Client: The target is the ribonuclease P protein component from Actinomycetes.

Its sequence is: MLPSENRLRRRDDFGTAVRRGRRAGRPHLVVHLSSGNDPHPAAETPLPPRAGFVVSKAVGNAVTRNRVKRRLRHLVRDRLSGLPPGSLVVVRALPGADGATYDQLARDLDAALERLLGGVRP

The starting antibody Fv is: VH: QVQLVQSGAEVKKPGASVKVSCKAFGYTFTDHSIHWVRQAPGQGLEWVGWIRPDYGMTRYAQKFQGRVTMTRDTSISTAYMELSRLRSDDTAVYYCARNNFEGDITYIDYWGQGTMVTVSS VL: DIQMTQSPSSVSASVGDRVTIACQASQSISDFLNWYQQRPGKAPQLLIYKASSLRSGVPSRFSGSGSGTDFTLTINSLQPEDFATYYCQQSDSFPFTFGGGTKLEIK

Structure prediction before any mutation:
């Protein structure tokens, strides 16, 4: 489960990550990453990264969707330290994610993040 | 106008450390990751790692994990690579290189001139 | 790690010739492949990114193709300045590995 300070909750913030961020697609998921702005030039502690998850009805019934979402939350939690301060991350499950193993989802997430984190977005 | 200028050649004994600098010109330093790539004499290119200068996050090739440290000083637009416990097979030209991206692809668009590091007894 | 295999390791050719250099990945990297040129004594320079996109300023005699695991760099009508070593690099996942290089020499 993600700590509360790392949860993306606002609809506007989901929209920012999806529309203004970079995206990377993998067989079982898509990652959107938007770099955040440092809100305080006086060297204040930057906001922590925040993550949100999208698992549509195309993935399966409610039980299946909740299982997939829980697995993705766990995978992202283990990777929070590698995300830019103030960033917004949205992970969207694709059809077939319910049939993937945990390790397959992990490889997809890591490959997507590695490509997105290699570029620095102003 | 984009330019990466590296520190001068180094000669070291086995077991020592070396720190190579890479000063960036002509762009906003914190907007682009820096790769480090080495090339032993007569050999191919080998990726060592990279650093994001905005918050200092690094990734290293497993071969160098535990021996390499990449840092930066954003006030002087400079990246650093330090390699410790040097061996003779660390003799190489070490390049810093600027990352760029387009869509979901990342690539190197500018290279420093290289720094020769020679490790000999 | 994704292994990148280039072939041939060297090739001799004349000005005006057409040369093809191959690069093979040990697993699919989609089209996340870059090509670099390194002239003797110089740092490498980007030629092609995303398998087939030419960097601004690169002559049209250079072209790249491929996806998945098999990629080629083609140089049509070689010029004297094209005699160099060529490297592929995958940018699909860390570490961003290079091929072993192909040295292009004048006959």
């Amino acid at each position: 489960m993600l700590p509360s300070e790392n949860r993306l909750r606002r609809r506007d913030d989901f929209g920012t990550a999806v529309r203004r961020g970079r995206r990377a697609g993998r067989p079982h998921l898509v990652v959107h990453l938007s770099s955040g702005n440092d809100p305080h030039p006086a060297a204040e502690t930057p906001l922590p990264p925040r993550a949100g998850f999208v698992v549509s009805k195309a993935v399966g019934n409610a039980v299946t969707r909740n299982r997939v979402k829980r697995r993705l939350r766990h995978l992202v939690r283990d990777r929070l330290s590698g995300l830019p301060p103030g960033s917004l991350v949205v992970v969207r499950a694709l059809p077939g994610a319910d049939g993937a193993t945990y390790d397959q989802l992990a490889r997809d997430l890591d490959a997507a993040l590695e490509r997105l984190l290699g570029g620095v977005r102003p | 106008q984009v330019q990466l200028v590296q520190s001068g050649a180094e000669v070291k004994k086995p077991g020592a450390s070396v720190k190579v600098s890479c000063k960036a010109f002509g762009y906003t330093f914190t907007d682009h990751s820096i790769h480090w790539v080495r090339q032993a004499p007569g050999q191919g290119l080998e990726w060592v790692g990279w650093i994001r200068p905005d918050y200092g996050m690094t990734r290293y090739a497993q071969k160098f994990q535990g021996r390499v440290t990449m840092t930066r000083d954003t006030s002087i637009s400079t990246a650093y690579m330090e390699l410790s416990r040097l061996r003779s097979d660390d003799t190489a030209v070490y390049y810093c290189a600027r990352n760029n991206f387009e869509g979901d692809i990342t690539y190197i668009d500018y290279w420093g001139q290289g720094t020769m590091v020679t490790v000999s007894s | 790690d994704i292994q990148m295999t280039q072939s041939p390791s060297s090739v001799s050719a004349s000005v005006g010739d057409r040369v093809t250099i191959a690069c093979q990945a040990s697993q699919s990297i989609s089209d996340f492949l870059n090509w670099y040129q390194q002239r003797p004594g110089k740092a490498p320079q980007l030629l092609i990114y995303k398998a087939s996109s030419l960097r601004s300023g690169v002559p049209s005699r250079f072209s790249g193709s491929g996806s998945g695991t098999d990629f080629t760099l083609t140089i049509n009508s070689l010029q004297p300045e094209d005699f160099a070593t060529y490297y592929c690099q995958q940018s699909d996942s860390f570490p961003f590995t290079f091929g072993g290089g192909t040295k292009l020499e004048i006959k």

Consultant: All the structures and binding effects we discuss are computed predictions, not laboratory measurements.

Client: Numbering each chain sequentially, the first trial makes heavy-chain Asn99Phe and Thr106Phe, both in CDR-H3. What happens?

Consultant: Asn99 hydrogen-bonds to the backbone of target Gly118, at the end of a helix, and Thr106 grazes the same glycine. The pair scores far below the starting design, which remains the incumbent. The variant cannot be placed reliably on the target. Two aromatic rings may be too bulky here, though neither can be blamed individually.

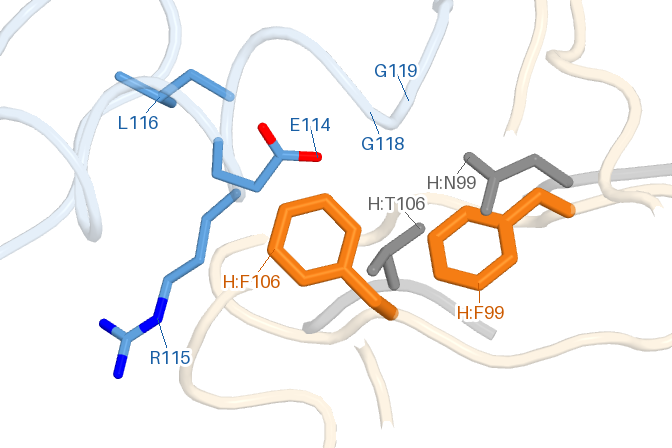
Heavy-chain Asn99Phe and Thr106Phe are shown near target Arg115, Gly118 and Gly119, with old side chains gray, new ones orange and target residues blue. These views use one predicted model apiece and draw its polar contacts as dashes; some don't hold up in repeat predictions, and the text doesn't count them.

Client: What about heavy-chain Asn99Leu alone?

Consultant: This also removes the amide that bonds to target Gly118. It comes out ahead in the prediction and becomes the incumbent. Leu99 only brushes target Gly118 and Gly119, but contacts appear elsewhere: heavy-chain Met57 meets target Pro84, heavy-chain Phe101 meets target Arg121, and light-chain Asp92 gains a backbone hydrogen bond with target Arg115. The amide's bond seems dispensable, and a medium-sized nonpolar residue may let the surrounding loops settle better.

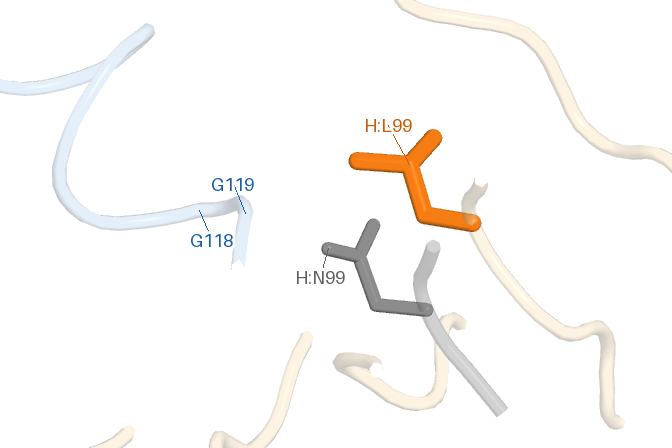
Heavy-chain Asn99Leu is shown beside target Gly118 and Gly119.

Client: How does heavy-chain Ser33Trp, in CDR-H1, fare?

Consultant: Ser33 offers its hydroxyl to the backbone of target Gly118. The change is predicted to be very harmful, and no trustworthy binding arrangement emerges. Glycine lets a partner approach its backbone closely, so tryptophan probably both loses the hydrogen bond and crowds a space suited to serine.

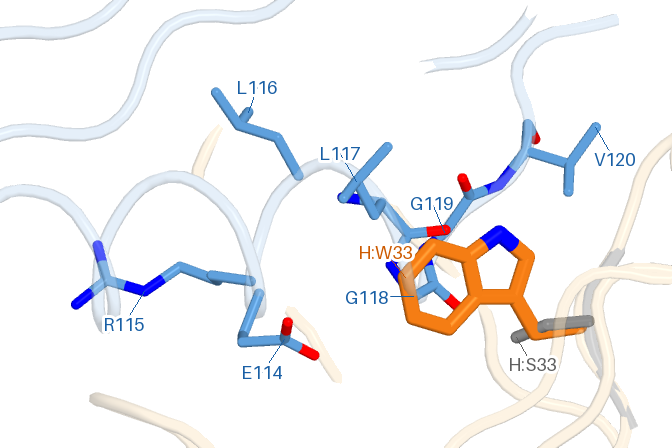
Heavy-chain Ser33Trp is laid onto the earlier design's pose, beside target residues Glu114 through Val120.

Client: The next trial combines heavy-chain Phe101Leu and Gly103His in CDR-H3.

Consultant: Phe101 lies against target Arg22, Val120 and Arg121, while Gly103 just reaches Arg22. This variant falls far behind the incumbent in the prediction, and its position is too uncertain to assign contacts. Leucine lacks the flat ring that suits arginine, and histidine may hinder a turn that needs glycine. Either or both could be responsible.

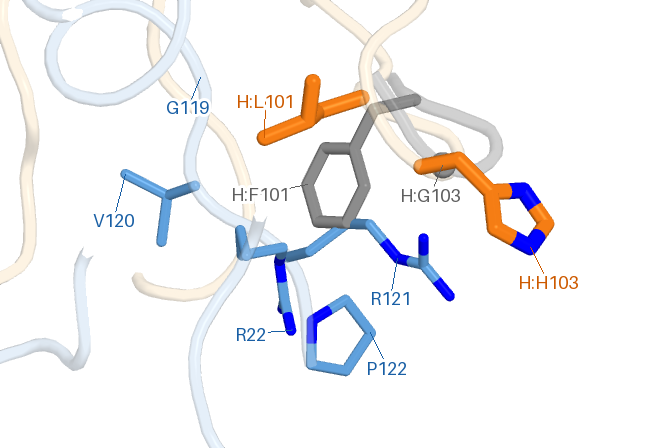
Heavy-chain Phe101Leu and Gly103His appear with target Arg22, Val120 and Arg121.

Client: And heavy-chain Arg59Leu, in CDR-H2?

Consultant: Arg59 rests against Glu114 on the target helix and forms a salt bridge with it. Leucine scores far below the incumbent, with no dependable model of the complex. The likely cost is that the target's carboxylate faces a shorter, nonpolar side chain instead of a positive partner.

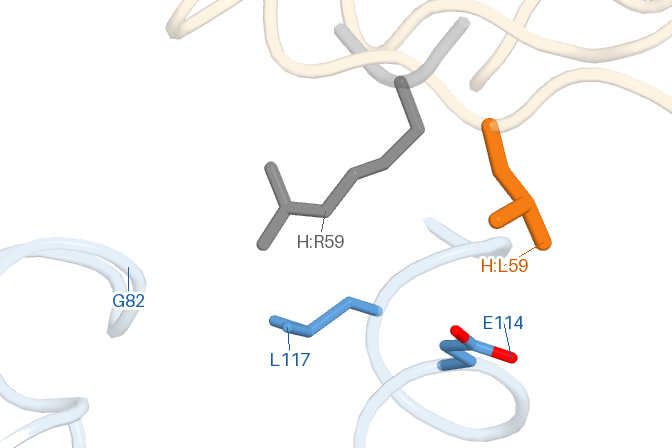
Heavy-chain Arg59Leu is drawn with target Gly82, Glu114 and Leu117.

Client: What does heavy-chain Thr106Glu do?

Consultant: In the incumbent, Thr106 makes only glancing contact with Arg22, on a target strand. The change is predicted to be harmful. Glu106 does lie against target Arg22 and Arg115, forming a salt bridge with Arg22, and heavy-chain Phe101 picks up target Pro122. However, heavy-chain Met57 loses target Pro84. That loss, or the cost of partly burying a charge, may outweigh the gains. A new salt bridge does not guarantee a better design.

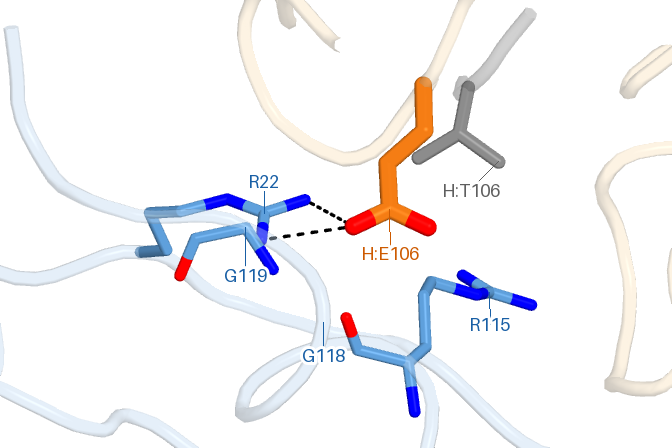
Heavy-chain Thr106Glu is shown among target Arg22, Arg115, Gly118 and Gly119.

Client: Back in CDR-H1, what about heavy-chain Asp31Met?

Consultant: Asp31 skims the target's tail at Val120, Arg121 and Pro122. Methionine comes out behind in the prediction. It makes faint contact with target Asn37, Val120 and Arg121, so the contacts explain little. Perhaps a negative charge suits the neighborhood of Arg121 even without a direct salt bridge.

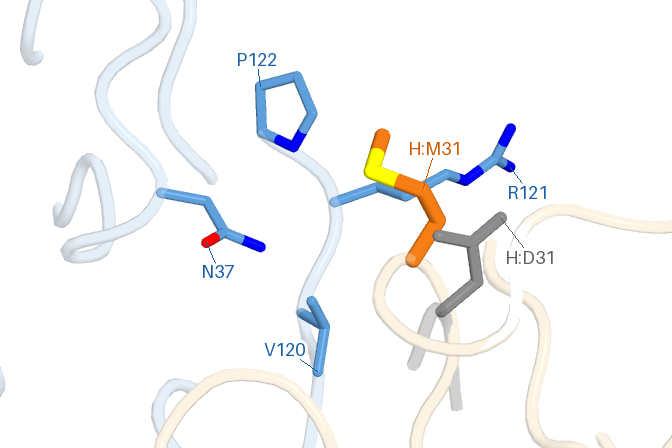
Heavy-chain Asp31Met appears with target Asn37, Val120, Arg121 and Pro122.

Client: Then comes heavy-chain Asp31Ile with light-chain Phe94Trp, in CDR-L3.

Consultant: Asp31 has that same loose contact with the tail, and Phe94 sits against target Glu114, Arg115 and Gly118. Together the changes score far below the incumbent, leaving the antibody without a convincing placement. Tryptophan may be too large for that face of the helix, and isoleucine removes a possibly useful charge, but this trial cannot separate the two.

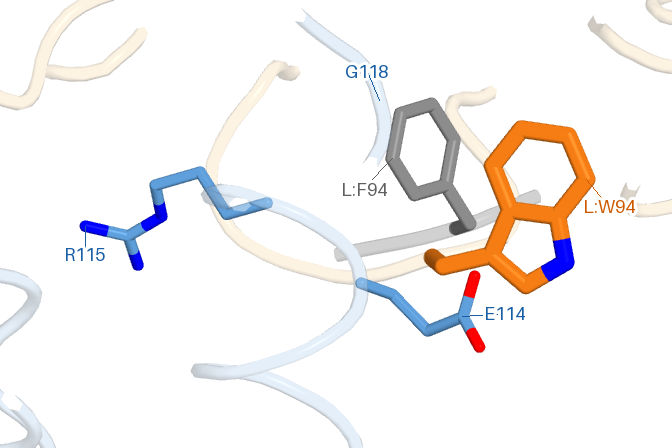
Light-chain Phe94Trp is shown with target Glu114, Arg115 and Gly118.

Client: How about light-chain Phe94Tyr by itself?

Consultant: This adds a hydroxyl to the ring lying against target Glu114, Arg115 and Gly118. It is predicted to be helpful, and it joins heavy-chain Leu99 in the incumbent. Tyr94 touches the same residues, so the contacts do not reveal why. One possibility is that it preserves the ring's fit while offering a polar edge to charged surroundings.

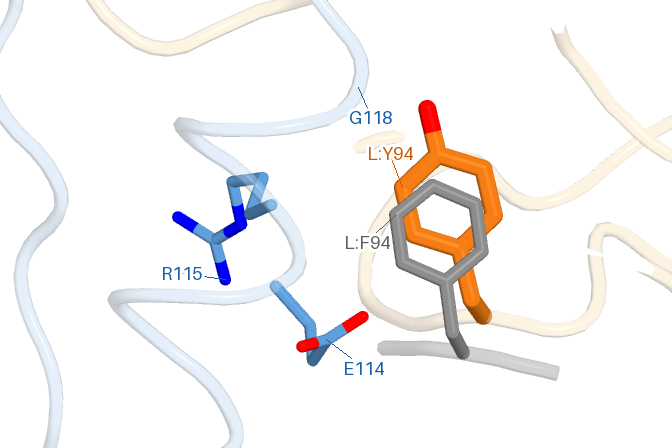
Light-chain Phe94Tyr is drawn beside target Glu114, Arg115 and Gly118.

Client: What follows from heavy-chain Asp104Met, in CDR-H3?

Consultant: Asp104 nestles against target Ala24 and forms a salt bridge with target Arg115. The prediction puts the variant far behind, and its docking is uncertain. Methionine cannot balance an arginine's charge, which probably matters on such a basic patch.

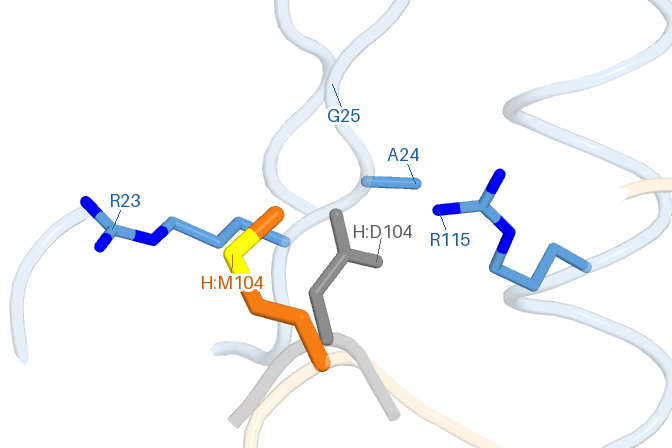
Heavy-chain Asp104Met appears with target Arg23, Ala24, Gly25 and Arg115.

Client: And heavy-chain Asp31Pro?

Consultant: Asp31 now lightly contacts target Val120 and Arg121. Proline is predicted to be very harmful, with no reliable complex to inspect. Besides removing the charge, it restricts the backbone and may distort CDR-H1, which could explain why it fares worse than methionine.

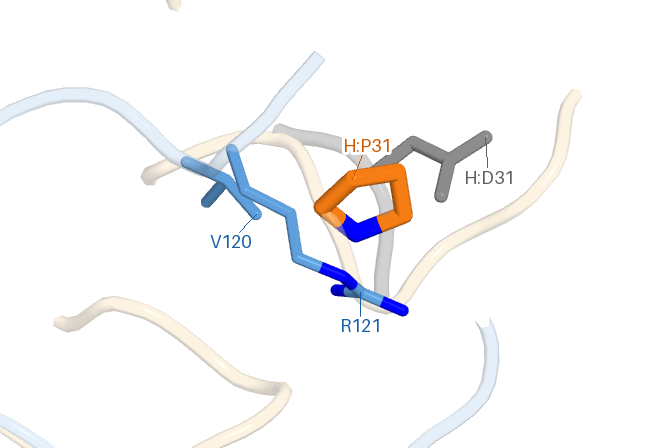
Heavy-chain Asp31Pro is laid onto the earlier design's pose, near target Val120 and Arg121.

Client: What happens with heavy-chain Thr106Ser plus light-chain Ser91Asp, in CDR-L3?

Consultant: Thr106 grazes target Arg22, and Ser91 grazes target Arg115. The pair scores far above the incumbent, and both changes are carried forward. Asp91 forms a salt bridge and a backbone hydrogen bond with Arg115, while neighboring light-chain Asp92 gives up those same interactions. Ser106 only brushes Arg115. Elsewhere, heavy-chain Asp31 closes on target Arg121 in a salt bridge, although heavy-chain Arg52 comes near the like charge of target Arg22. Asp91 may be a better-placed partner for Arg115, and the smaller serine may make room, but neither change is tested alone.

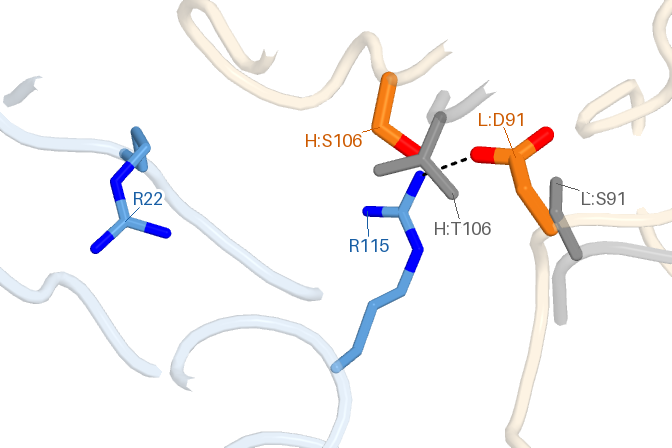
Light-chain Ser91Asp and heavy-chain Thr106Ser are shown with target Arg22 and Arg115.

Client: How do heavy-chain Thr30Ser and Tyr55Phe do together?

Consultant: Thr30, in CDR-H1, just reaches target Val120, and Tyr55, in CDR-H2, leans on Pro84 and Pro85 in a target loop. The pair is predicted to be harmless, scoring about level, so the incumbent stays unchanged. Ser30 and Phe55 keep the same contacts, suggesting that the ring at position 55 matters more than its hydroxyl.

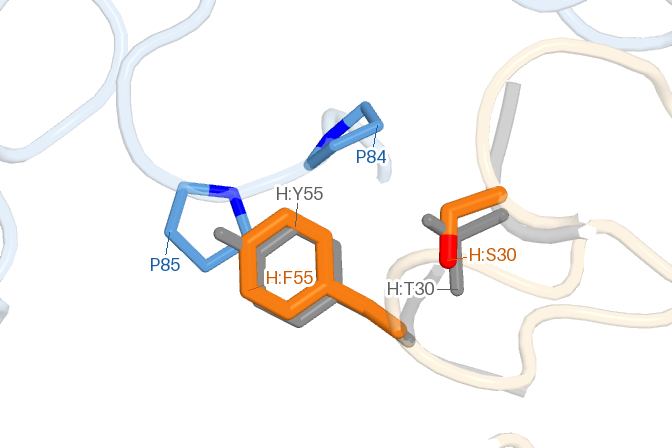
Heavy-chain Thr30Ser and Tyr55Phe are drawn with target Pro84 and Pro85.

Client: What about heavy-chain Tyr55Pro?

Consultant: This replaces the aromatic ring resting on target Pro84 and Pro85. It comes out far behind in the prediction. Pro55 keeps no consistent contact with the target. Heavy-chain Asp31 also loses its packing and salt bridge with target Arg121, meeting Pro122 instead, and light-chain Asp92 loses a backbone hydrogen bond with target Arg26. Aromatic faces pair well with prolines, so losing that support, perhaps with a bent CDR-H2, may shift the wider interface.

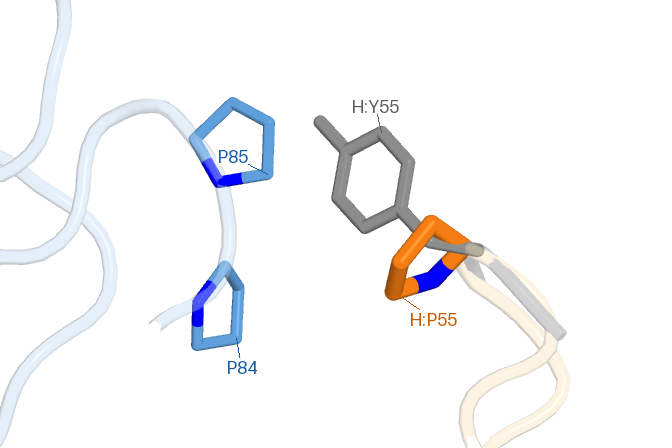
Heavy-chain Tyr55Pro appears beside target Pro84 and Pro85.

Client: Which design is best overall?

Consultant: The one carrying heavy-chain Asn99Leu and Thr106Ser with light-chain Ser91Asp and Phe94Tyr. It scores far above the start, and its interface is predicted with confidence.

Its sequence is: VH: QVQLVQSGAEVKKPGASVKVSCKAFGYTFTDHSIHWVRQAPGQGLEWVGWIRPDYGMTRYAQKFQGRVTMTRDTSISTAYMELSRLRSDDTAVYYCARLNFEGDISYIDYWGQGTMVTVSS VL: DIQMTQSPSSVSASVGDRVTIACQASQSISDFLNWYQQRPGKAPQLLIYKASSLRSGVPSRFSGSGSGTDFTLTINSLQPEDFATYYCQQDDSYPFTFGGGTKLEIK

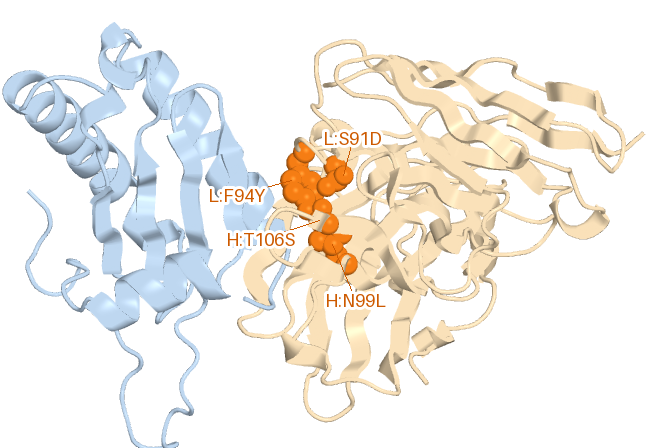
The whole final complex shows the target in pale blue and the binder in pale orange, with side chains that differ from the start as orange spheres.

Client: So what does this target want from a binder?

Consultant: The predictions favor well-placed charges around a snug fit at the end of the target helix. Aspartates meet the target's arginines: light-chain Asp91 pairs with Arg115, light-chain Asp92 with Arg26, heavy-chain Asp31 with Arg121, and heavy-chain Asp104, in the final model, with Arg23. Target Glu114 takes a positive partner, heavy-chain Arg59.

Along target Leu117 to Gly119, the backbone hydrogen-bonds with heavy-chain Ser33, His35 and Arg52, while heavy-chain Trp50 and Met57 cover Leu117. Nearby, leucine is favored over asparagine at heavy-chain 99, and a small residue appears to suit heavy-chain 106. Aromatic rings supply packing at heavy-chain 55 and 101 and at light-chain 94, where tyrosine is preferred to phenylalanine.

The predictions argue against adding very bulky side chains near target Gly118, replacing charged partners with nonpolar residues, and putting proline at heavy-chain 31 or 55. They also caution against adding an acid merely because an arginine is within reach, as heavy-chain Thr106Glu shows.